The target is an ABM domain-containing protein from an alphaproteobacterium, and the chain modelled here may be one domain of it. ABM domains are small α/β folds, named after the antibiotic biosynthesis monooxygenases. The binder is a minibinder of 93 residues. Every structure, gain, loss and null effect described below is a computational estimate, not a measurement.

Target sequence: MQARLFMMTLGPGMRDVATAIANEAYQTSKGMPGFVSATYMIFDEAGGEYGSLTVWKTEADANAAAEKLTPWVMQKIGDKFKSPPVIRLAEIHEPA
Starting binder sequence: GKVFVFPWLDDDGETVKFQIIQASGNSETYETAEEAEDALKDLGFSNVSIEVEDNKVTISAKAADDDDDDAKVVTFELDPKNRKPRYVELDLN

Here is the predicted structure of the unmutated complex.
Amino acid sequence: MQARLFMMTLGPGMRDVATAIANEAYQTSKGMPGFVSATYMIFDEAGGEYGSLTVWKTEADANAAAEKLTPWVMQKIGDKFKSPPVIRLAEIHEPA
Amino acid sequence: GKVFVFPWLDDDGETVKFQIIQASGNSETYETAEEAEDALKDLGFSNVSIEVEDNKVTISAKAADDDDDDAKVVTFELDPKNRKPRYVELDLN
């Protein structure tokens, strides 16, 4: 399984914007091939740091989803970013 | 796939840095225009040029598909009072 971490900084007072985007991203992601789960995280509300961790059955599924979702999020809230977003892909290790 | 190039001012308000994001890859930060050019070339773009002149950044690149003669060229004027990132979206086919 493949994980994709997306981190963004929107600045203070943006929680409602961040959670609305997360809800839309979830509705889109859950209909895509290979979707396993999505976790949306609030790292620092005062600084406006938010992120998502999405899990996909295969790397190809994660990449296909990212090709749709990354341009979408840039178009929806790219003008609100206080710094460039951070994206990391990772293979998932399941503990014994 | 889509590639996003973010020129942005460092915390000093004067130094221009670059973050390159592949839609289906990791994001990476580059400290200079030359490093960002090299990164775009490594991704497969041709005719890559990144020019920085004061607070103006001009980014040009075209995909490796030579059938398209139109390089995409975008100029940004970075604002030290508002360091909100701007970006250009490039197609790697």
């Amino acid at each position: 399984m493949q994980a994709r971490l997306f981190m963004m900084t929107l600045g203070p007072g943006m929680r409602d914007v961040a959670t609305a985007i997360a809800n839309e991203a979830y509705q889109t992601s859950k209909g895509m091939p290979g979707f396993v789960s999505a976790t949306y995280m609030i790292f620092d509300e005062a600084g406006g740091e938010y992120g998502s961790l999405t899990v996909w059955k295969t790397e190809a599924d994660a990449n296909a989803a990212a090709e749709k979702l990354t341009p979408w999020v840039m178009q929806k809230i790219g003008d609100k970013f206080k710094s460039p977003p951070v994206i990391r892909l990772a293979e998932i290790h399941e503990p014994a | 796939g889509k590639v996003f190039v973010f020129p942005w001012l460092d915390d000093d308000g004067e130094t221009v840095k670059f973050q390159i994001i592949q839609a289906s890859g990791n994001s990476e930060t580059y400290e200079t225009a030359e490093e960002a050019e090299d990164a775009l070339k490594d991704l497969g773009f041709s005719n890559v040029s990144i020019e920085v002149e004061d607070n103006k950044v001009t980014i040009s690149a075209k995909a490796a598909d030579d059938d398209d003669d139109d390089a995409k060229v975008v100029t940004f004027e970075l604002d030290p009072k508002n360091r909100k990132p701007r970006y250009v979206e490039l197609d790697l086919n």

The site on the target combines three elements. A helical stretch contributes Asn63, Ala66, Glu67, Thr70, Pro71, Met74, Gly78 and Asp79; a loop contributes Phe81 to Pro85; and strands contribute Arg4 and the segment from Val86 to Leu89. Much of the surface is nonpolar, with charged residues around it and backbone groups available along the 86–89 strand. The starting binder covers it with its first two strands, the loop at residues 23–27 and a second loop at residues 84–87. Each design below changes two binder residues of the template, the best design so far, which at the outset is the starting binder.

The first design carries Phe4Ile + Pro85Ile. In the template, Phe4 on the binder's first strand lies against Thr70, Pro71 and Met74 of the target, while Pro85, in the later loop, touches Phe81, Lys82, Ser83 and Pro84. The effect of this pair on binding is predicted to be detrimental, and the template is retained. The model does not settle on a reliable placement for the complex, so the new contacts cannot be read. Loss of the broad aromatic face at position 4 may contribute, but the two substitutions are not separated.

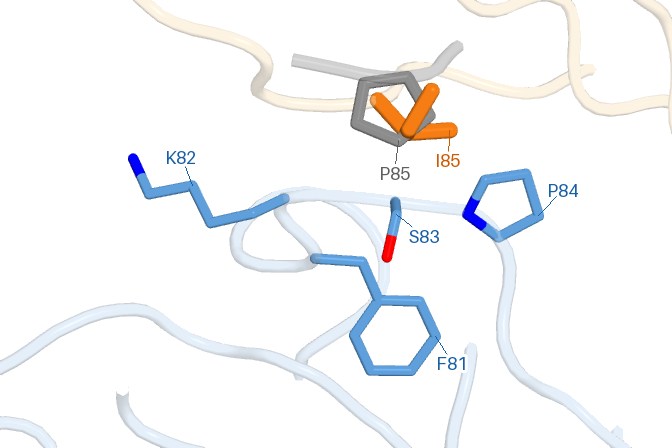
Close-up of Pro85Ile near target residues Phe81, Lys82, Ser83 and Pro84, with the old side chain in gray, the new one in orange and the target in blue. In every panel, a dashed line is a polar contact in that particular model; the description keeps to bonds found in a majority of the models.

The next design combines Trp8Phe + Gln19Ser, on neighboring strands of the binder. Trp8 rests on the target's Pro84; Gln19 also touches Pro84, and its side chain hydrogen-bonds to the backbone of Pro85. Introducing both substitutions into the binder is predicted to increase its affinity for the target by a large margin, and this design becomes the template. Phe8 and Ser19 both still meet Pro84, the hydrogen bond from position 19 is gone, and the binder's Ile21 now also reaches Met74. The smaller side chains possibly fit more easily against the proline, though the model does not show which of the two matters more.

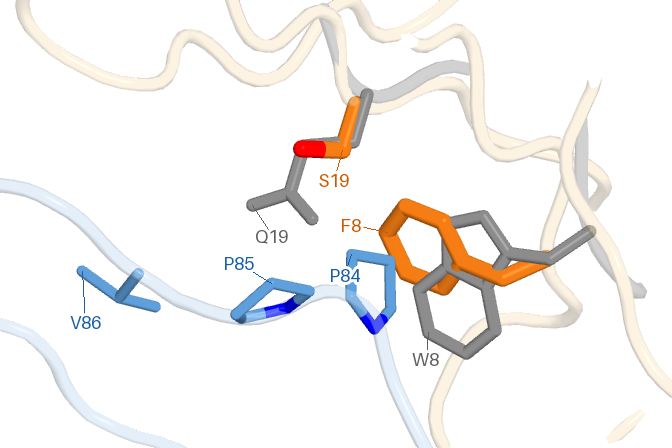
Close-up of Gln19Ser and Trp8Phe near target residues Pro84, Pro85 and Val86.

Lys2Leu + Tyr87Phe follows. Lys2, on the first strand, lies against the target's Pro71, and Tyr87, in the later loop, touches Gly78 and hydrogen-bonds through its side chain to the backbone of Met74. Assuming the binder acquires both substitutions, the complex is expected to be about as stable as before, and the template is unchanged. Leu2 keeps the contact with Pro71. Phe87 cannot form the hydrogen bond but rests on both Met74 and Gly78, which may offset the loss.

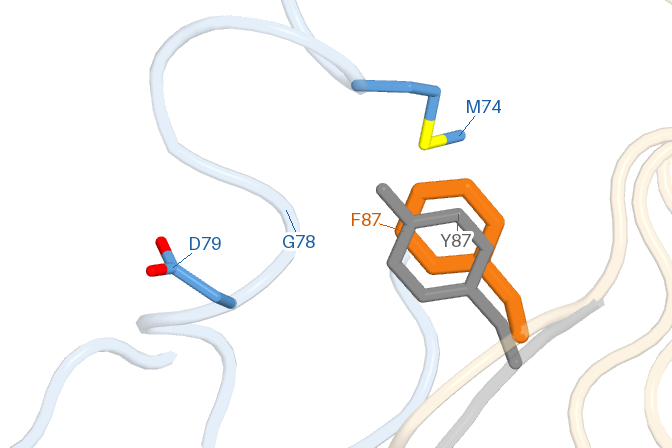
Close-up of Tyr87Phe near target residues Met74, Gly78 and Asp79.

Phe8Ile + Ser19Ala returns to the two positions that meet Pro84 of the target, which is the only residue either side chain touches in the template. The effect of the pair on binding is predicted to be neutral, and the substitutions are not carried forward. Ile8 and Ala19 both remain against Pro84, although the binder's Phe6 loses its contact with Phe81. A plausible reading is that modest nonpolar side chains serve this proline about as well as the template's pair.

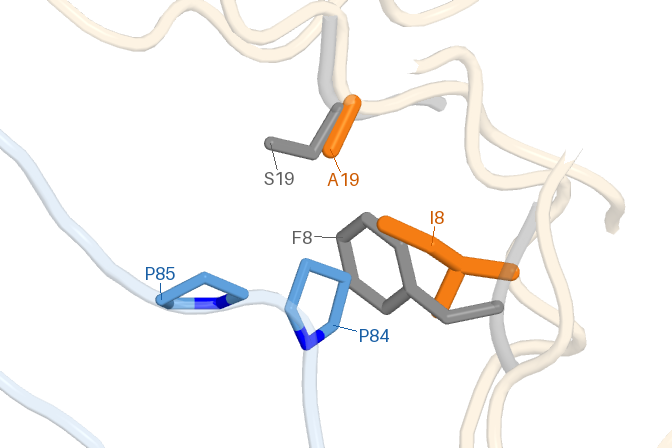
Close-up of Ser19Ala and Phe8Ile near target residues Pro84 and Pro85.

Lys2Leu is then tested with Phe6Met. Lys2 again touches Pro71, while Phe6, in the middle of the first strand, contacts Met74, Phe81, Pro84 and Pro85 of the target. Introducing the two substitutions into the binder is predicted to leave its affinity for the target essentially unchanged, so the template stays. Leu2 holds its place on Pro71, and Met6 keeps every contact of the phenylalanine except that with Phe81. Methionine is also long and nonpolar, which probably explains the tolerance.

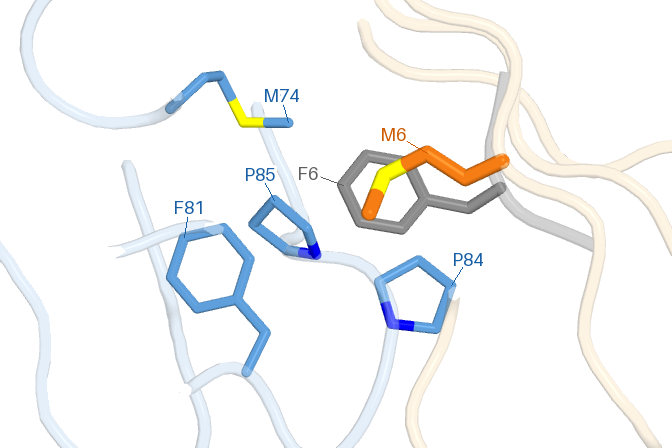
Close-up of Phe6Met near target residues Met74, Phe81, Pro84 and Pro85.

Phe6Leu + Ser19Glu alters the same strand position together with its neighbor. Phe6 has the four contacts just described, and Ser19 touches Pro84. Assuming the binder acquires both, the complex is predicted to be about as stable as before, and the template is kept. Leu6 retains only Met74 and Pro85, and Ile21 loses its contacts with those same two residues, while Glu19 reaches both Pro84 and Pro85. The added contact from the glutamate may compensate in part, but the pairing leaves this open.

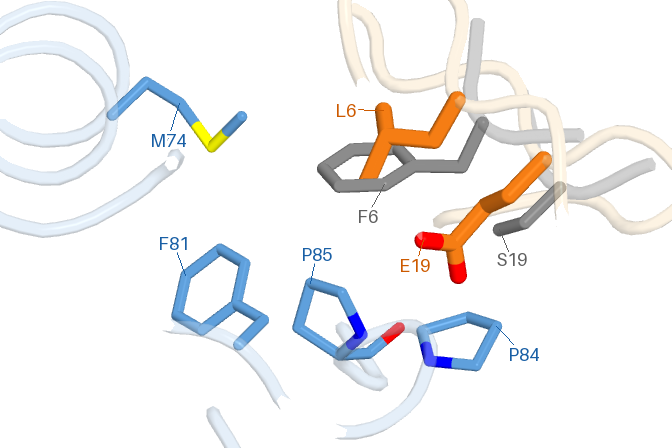
Close-up of Phe6Leu and Ser19Glu near target residues Met74, Phe81, Pro84 and Pro85.

Phe4Ile + Phe6Leu replaces two aromatic residues of the first strand at once. In the current template Phe4 lies on the target's Pro71 and Met74, and Phe6 on Met74, Phe81, Pro84 and Pro85. The effect of the double substitution on binding is predicted to be strongly detrimental, and the template stands. Ile4 keeps only Met74, and Leu6 makes slight contact with Met74 and Pro85. The binder's Ile21 loses Met74, Ala23 its backbone hydrogen bond to Thr70, and Ser27 its contact with Ile87. The combined loss of aromatic surface is the likely cause.

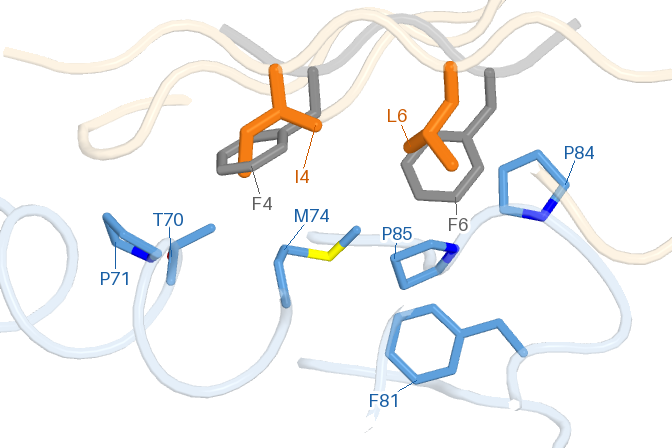
Close-up of Phe6Leu and Phe4Ile near target residues Thr70, Pro71, Met74, Phe81, Pro84 and Pro85.

Asp65Ser + Asn82Thr lies away from the interface. Asp65 begins a run of six aspartates in a binder loop, Asn82 sits in the loop that leads to Lys84, and neither has a steady contact with the target. Introducing this pair into the binder is predicted to increase its affinity for the target, and the design becomes the new template. Ser65 and Thr82 make no steady contact either, so the interface does not explain the gain. Relief of crowded negative charge at position 65 is one possibility, but no design tests it alone.

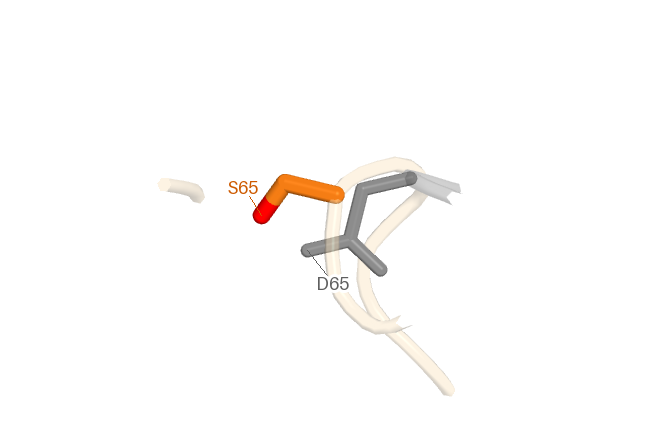
Close-up of Asp65Ser on the binder, with no target residue close enough to be drawn.

Phe6Leu now appears with Asn26Ala. Phe6 touches Met74, Phe81, Pro84 and Pro85, and Asn26, in the binder's 23–27 loop, lies against Arg88 of the target and hydrogen-bonds through its side chain to the backbone of Leu89. Assuming the binder acquires both substitutions, the complex is predicted to be less stable, and the template is retained. Leu6 keeps Met74 and Phe81 but loses both prolines; Ala26 only grazes Ile87, Arg88 and Leu89. Alanine cannot replace the side-chain hydrogen bond, a probable though not isolated part of the loss.

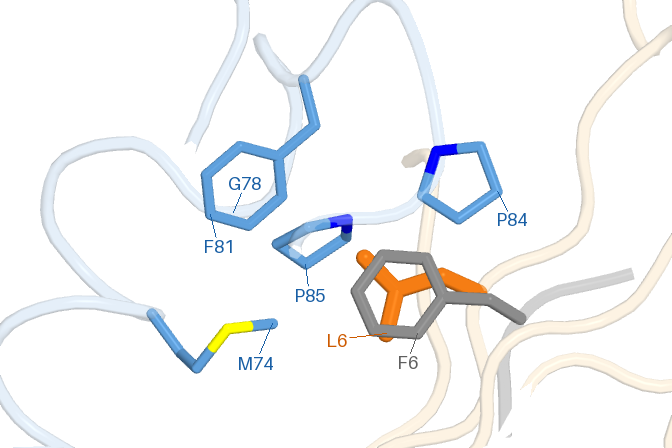
Close-up of Phe6Leu near target residues Met74, Gly78, Phe81, Pro84 and Pro85.

Phe8Trp + Ser27Met restores the original tryptophan and changes the end of the 23–27 loop. Phe8 touches Pro84, whereas Ser27 lies on the target's Ile87 and hydrogen-bonds to its backbone through both its own backbone and its side chain. The effect of the pair on binding is predicted to be strongly detrimental, and neither substitution is carried forward. Trp8 still meets Pro84. Met27 keeps the backbone pairing but shifts its contact to Val86, and nearby Asn26, Lys84 and Pro85 each lose a contact. The bulk of methionine probably disturbs this close approach, although Trp8 may also contribute.

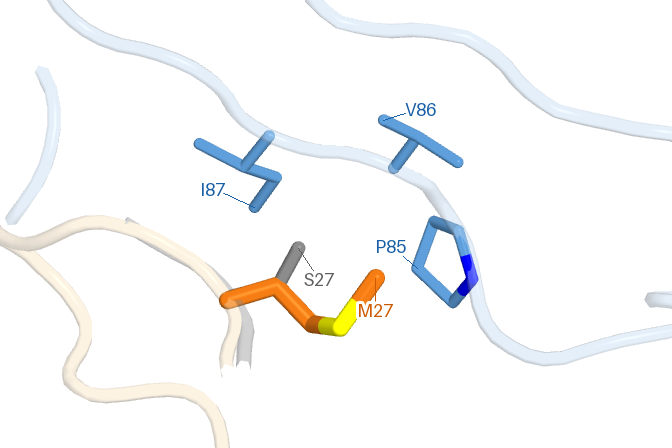
Close-up of Ser27Met near target residues Pro85, Val86 and Ile87.

Ser24Leu + Ser27Thr changes two serines of the same loop. Ser24 touches Asn63 and Glu67 of the target and hydrogen-bonds to Glu67; Ser27 has the contacts with Ile87 described above. Introducing both into the binder is predicted to decrease its affinity for the target, and the template stays. Leu24 still touches Asn63 and Glu67 but without the hydrogen bond, which a leucine side chain cannot make. Thr27 keeps both hydrogen bonds to Ile87 while its packing moves to Val86, and Ile21 gains a contact with Ile87.

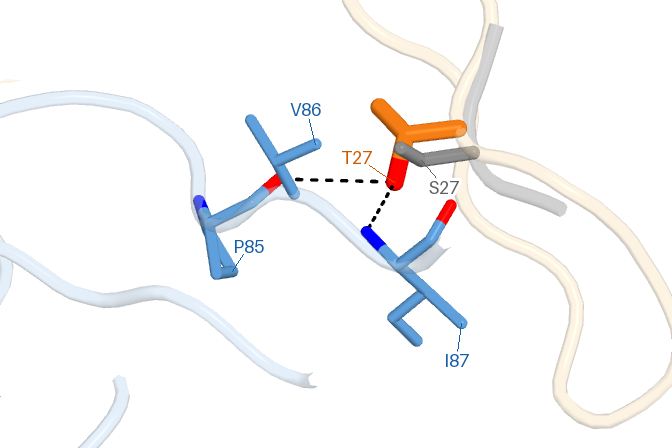
Close-up of Ser27Thr near target residues Pro85, Val86 and Ile87.

Phe8Ser + Ala23Leu joins a first-strand position to the start of the loop. Phe8 rests on Pro84, and Ala23 lies against the target's Glu67 while its backbone hydrogen-bonds to Thr70. Assuming the binder acquires the two substitutions, the complex is predicted to be less stable, and the template is unchanged. Ser8 still touches Pro84. Leu23 packs against Glu67 and Thr70, but the backbone hydrogen bond disappears, as does that of Ser24 to Glu67. The larger leucine may push the loop out of place, though the polar Ser8 could also play a part.

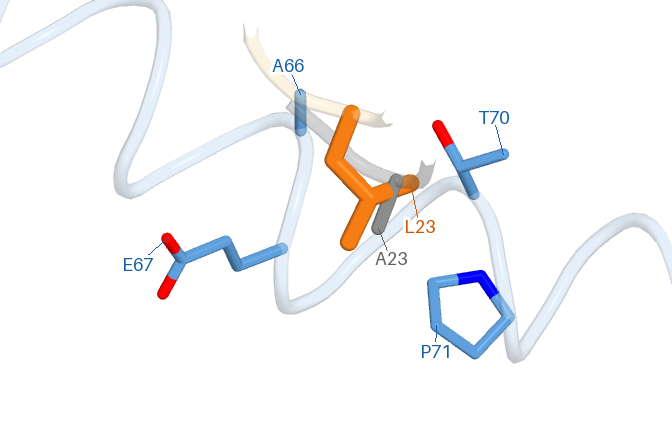
Close-up of Ala23Leu near target residues Ala66, Glu67, Thr70 and Pro71.

Gly25Lys + Ser27Asn stays within this loop. Gly25 makes only marginal contact with Ile87 and Leu89 of the target, and Ser27 is paired with Ile87 as before. The effect of the pair on binding is predicted to be detrimental, and the template is kept. Lys25 adds no firm contact. Asn27 hydrogen-bonds through its side chain to the backbones of Pro85 and Ile87, yet its packing moves to Val86; Ala23 and Ser24 also gain contacts. The model thus shows more hydrogen bonds in a poorer design, and the contacts do not explain why.

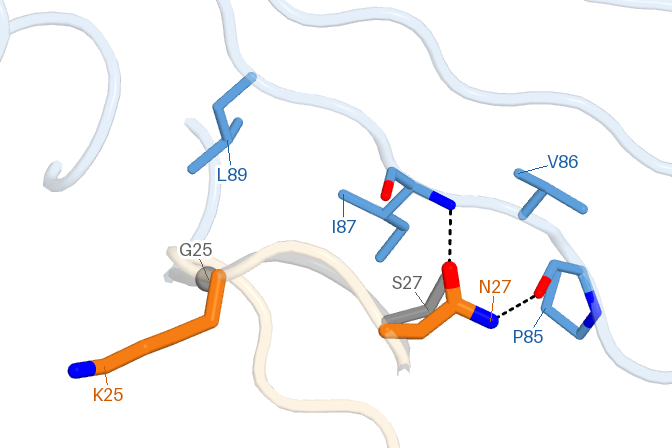
Close-up of Ser27Asn and Gly25Lys near target residues Pro85, Val86, Ile87 and Leu89.

Ile21Thr + Pro85Ile pairs a second-strand residue with the later loop. Ile21 lies on the target's Pro85, and the binder's own Pro85 touches Phe81, Lys82, Ser83 and Pro84. Introducing the two substitutions into the binder is predicted to decrease its affinity for the target, so the template stands. Thr21 contacts Ile87 instead of Pro85. Ile85 gains a backbone pairing with Phe81 but no longer reaches Pro84, and Lys84 loses its hydrogen bond to Asp79. The less nonpolar threonine may suit the target's proline poorly, but the share of each change is unknown.

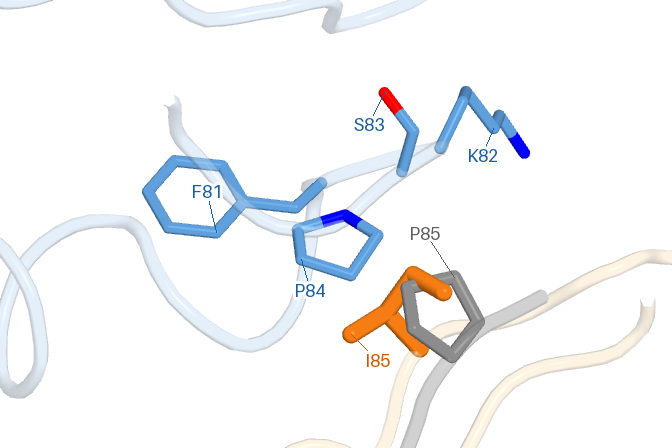
Close-up of Pro85Ile near target residues Phe81, Lys82, Ser83 and Pro84.

Ser27Gly + Lys84Met removes one side chain and the charge of another. Ser27 has its usual contacts with Ile87, and Lys84 lies against Asp79 of the target, with its side chain hydrogen-bonded to the backbone there. Assuming the binder acquires both, the complex is predicted to be less stable, and the template is retained. Gly27 keeps only the backbone pairing, Met84 turns to Lys82, and Asn26 loses its contact with Arg88. Methionine has no charge to place beside the acidic Asp79, which is one likely factor.

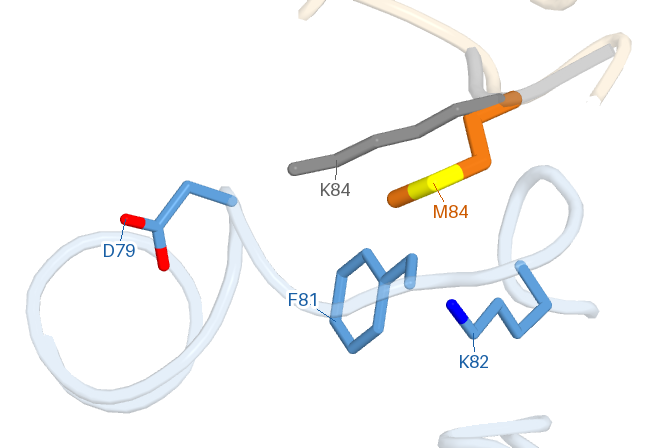
Close-up of Lys84Met near target residues Asp79, Phe81 and Lys82.

Phe4Leu + Phe6Leu again alters both aromatic residues of the first strand, with Phe4 on Pro71 and Met74 and Phe6 on Met74, Phe81, Pro84 and Pro85. The effect of the pair on binding is predicted to be detrimental, and the template does not change. Leu4 keeps only Met74, and Leu6 only Pro84. Ser24 loses its hydrogen bond to Glu67, Ser27 its packing on Ile87, and Tyr87 its contact with Gly78. Leucine offers less surface than phenylalanine, which probably accounts for part of the loss.

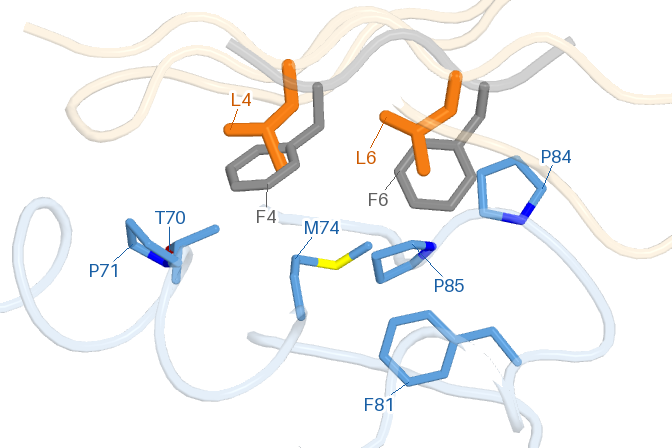
Close-up of Phe6Leu and Phe4Leu near target residues Thr70, Pro71, Met74, Phe81, Pro84 and Pro85.

The best design overall is therefore the template that carries Trp8Phe + Gln19Ser + Asp65Ser + Asn82Thr. It is predicted to bind far better than the starting binder, and its modelled interface is confident.

Final binder sequence: GKVFVFPFLDDDGETVKFSIIQASGNSETYETAEEAEDALKDLGFSNVSIEVEDNKVTISAKAASDDDDDAKVVTFELDPKTRKPRYVELDLN

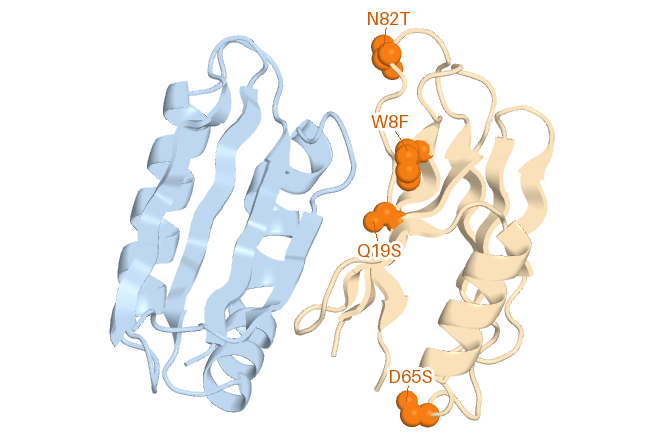
The whole final complex, with the target in pale blue, the binder in pale orange and the side chains that differ from the start as orange spheres.

Taken together, the predictions favor a binder that lays a nonpolar first strand over the target's Pro71, Met74, Phe81, Pro84 and Pro85. Position 4 appears to need phenylalanine, since every design with isoleucine or leucine there is worse, though always alongside a second change. Position 6 is more forgiving: methionine is tolerated, and leucine is neutral in one pairing but part of three poorer designs. Position 8 accepts phenylalanine or isoleucine, while tryptophan and serine occur only in weaker company, and position 19 accepts serine, alanine or glutamate. Lys2Leu and Tyr87Phe are neutral together, so neither the charge at position 2 nor the hydroxyl at position 87 seems essential.

The 23–27 loop calls for small and polar side chains. Ser27 is the clearest case: methionine, threonine, asparagine and glycine all lose its packing on Ile87, and all appear in worse designs. The predictions also favor keeping Ala23, Ser24 beside Glu67, Asn26 at the backbone of Leu89, Ile21 on Pro85, Lys84 beside Asp79 and the binder's Pro85, though each of these rests on paired substitutions. What seems best avoided is bulk in the 23–27 loop, loss of aromatic surface at position 4, and the assumption that more hydrogen bonds mean a better design. Finally, the gain from Asp65Ser + Asn82Thr suggests that positions outside the interface also merit attention, even when the contacts cannot say why.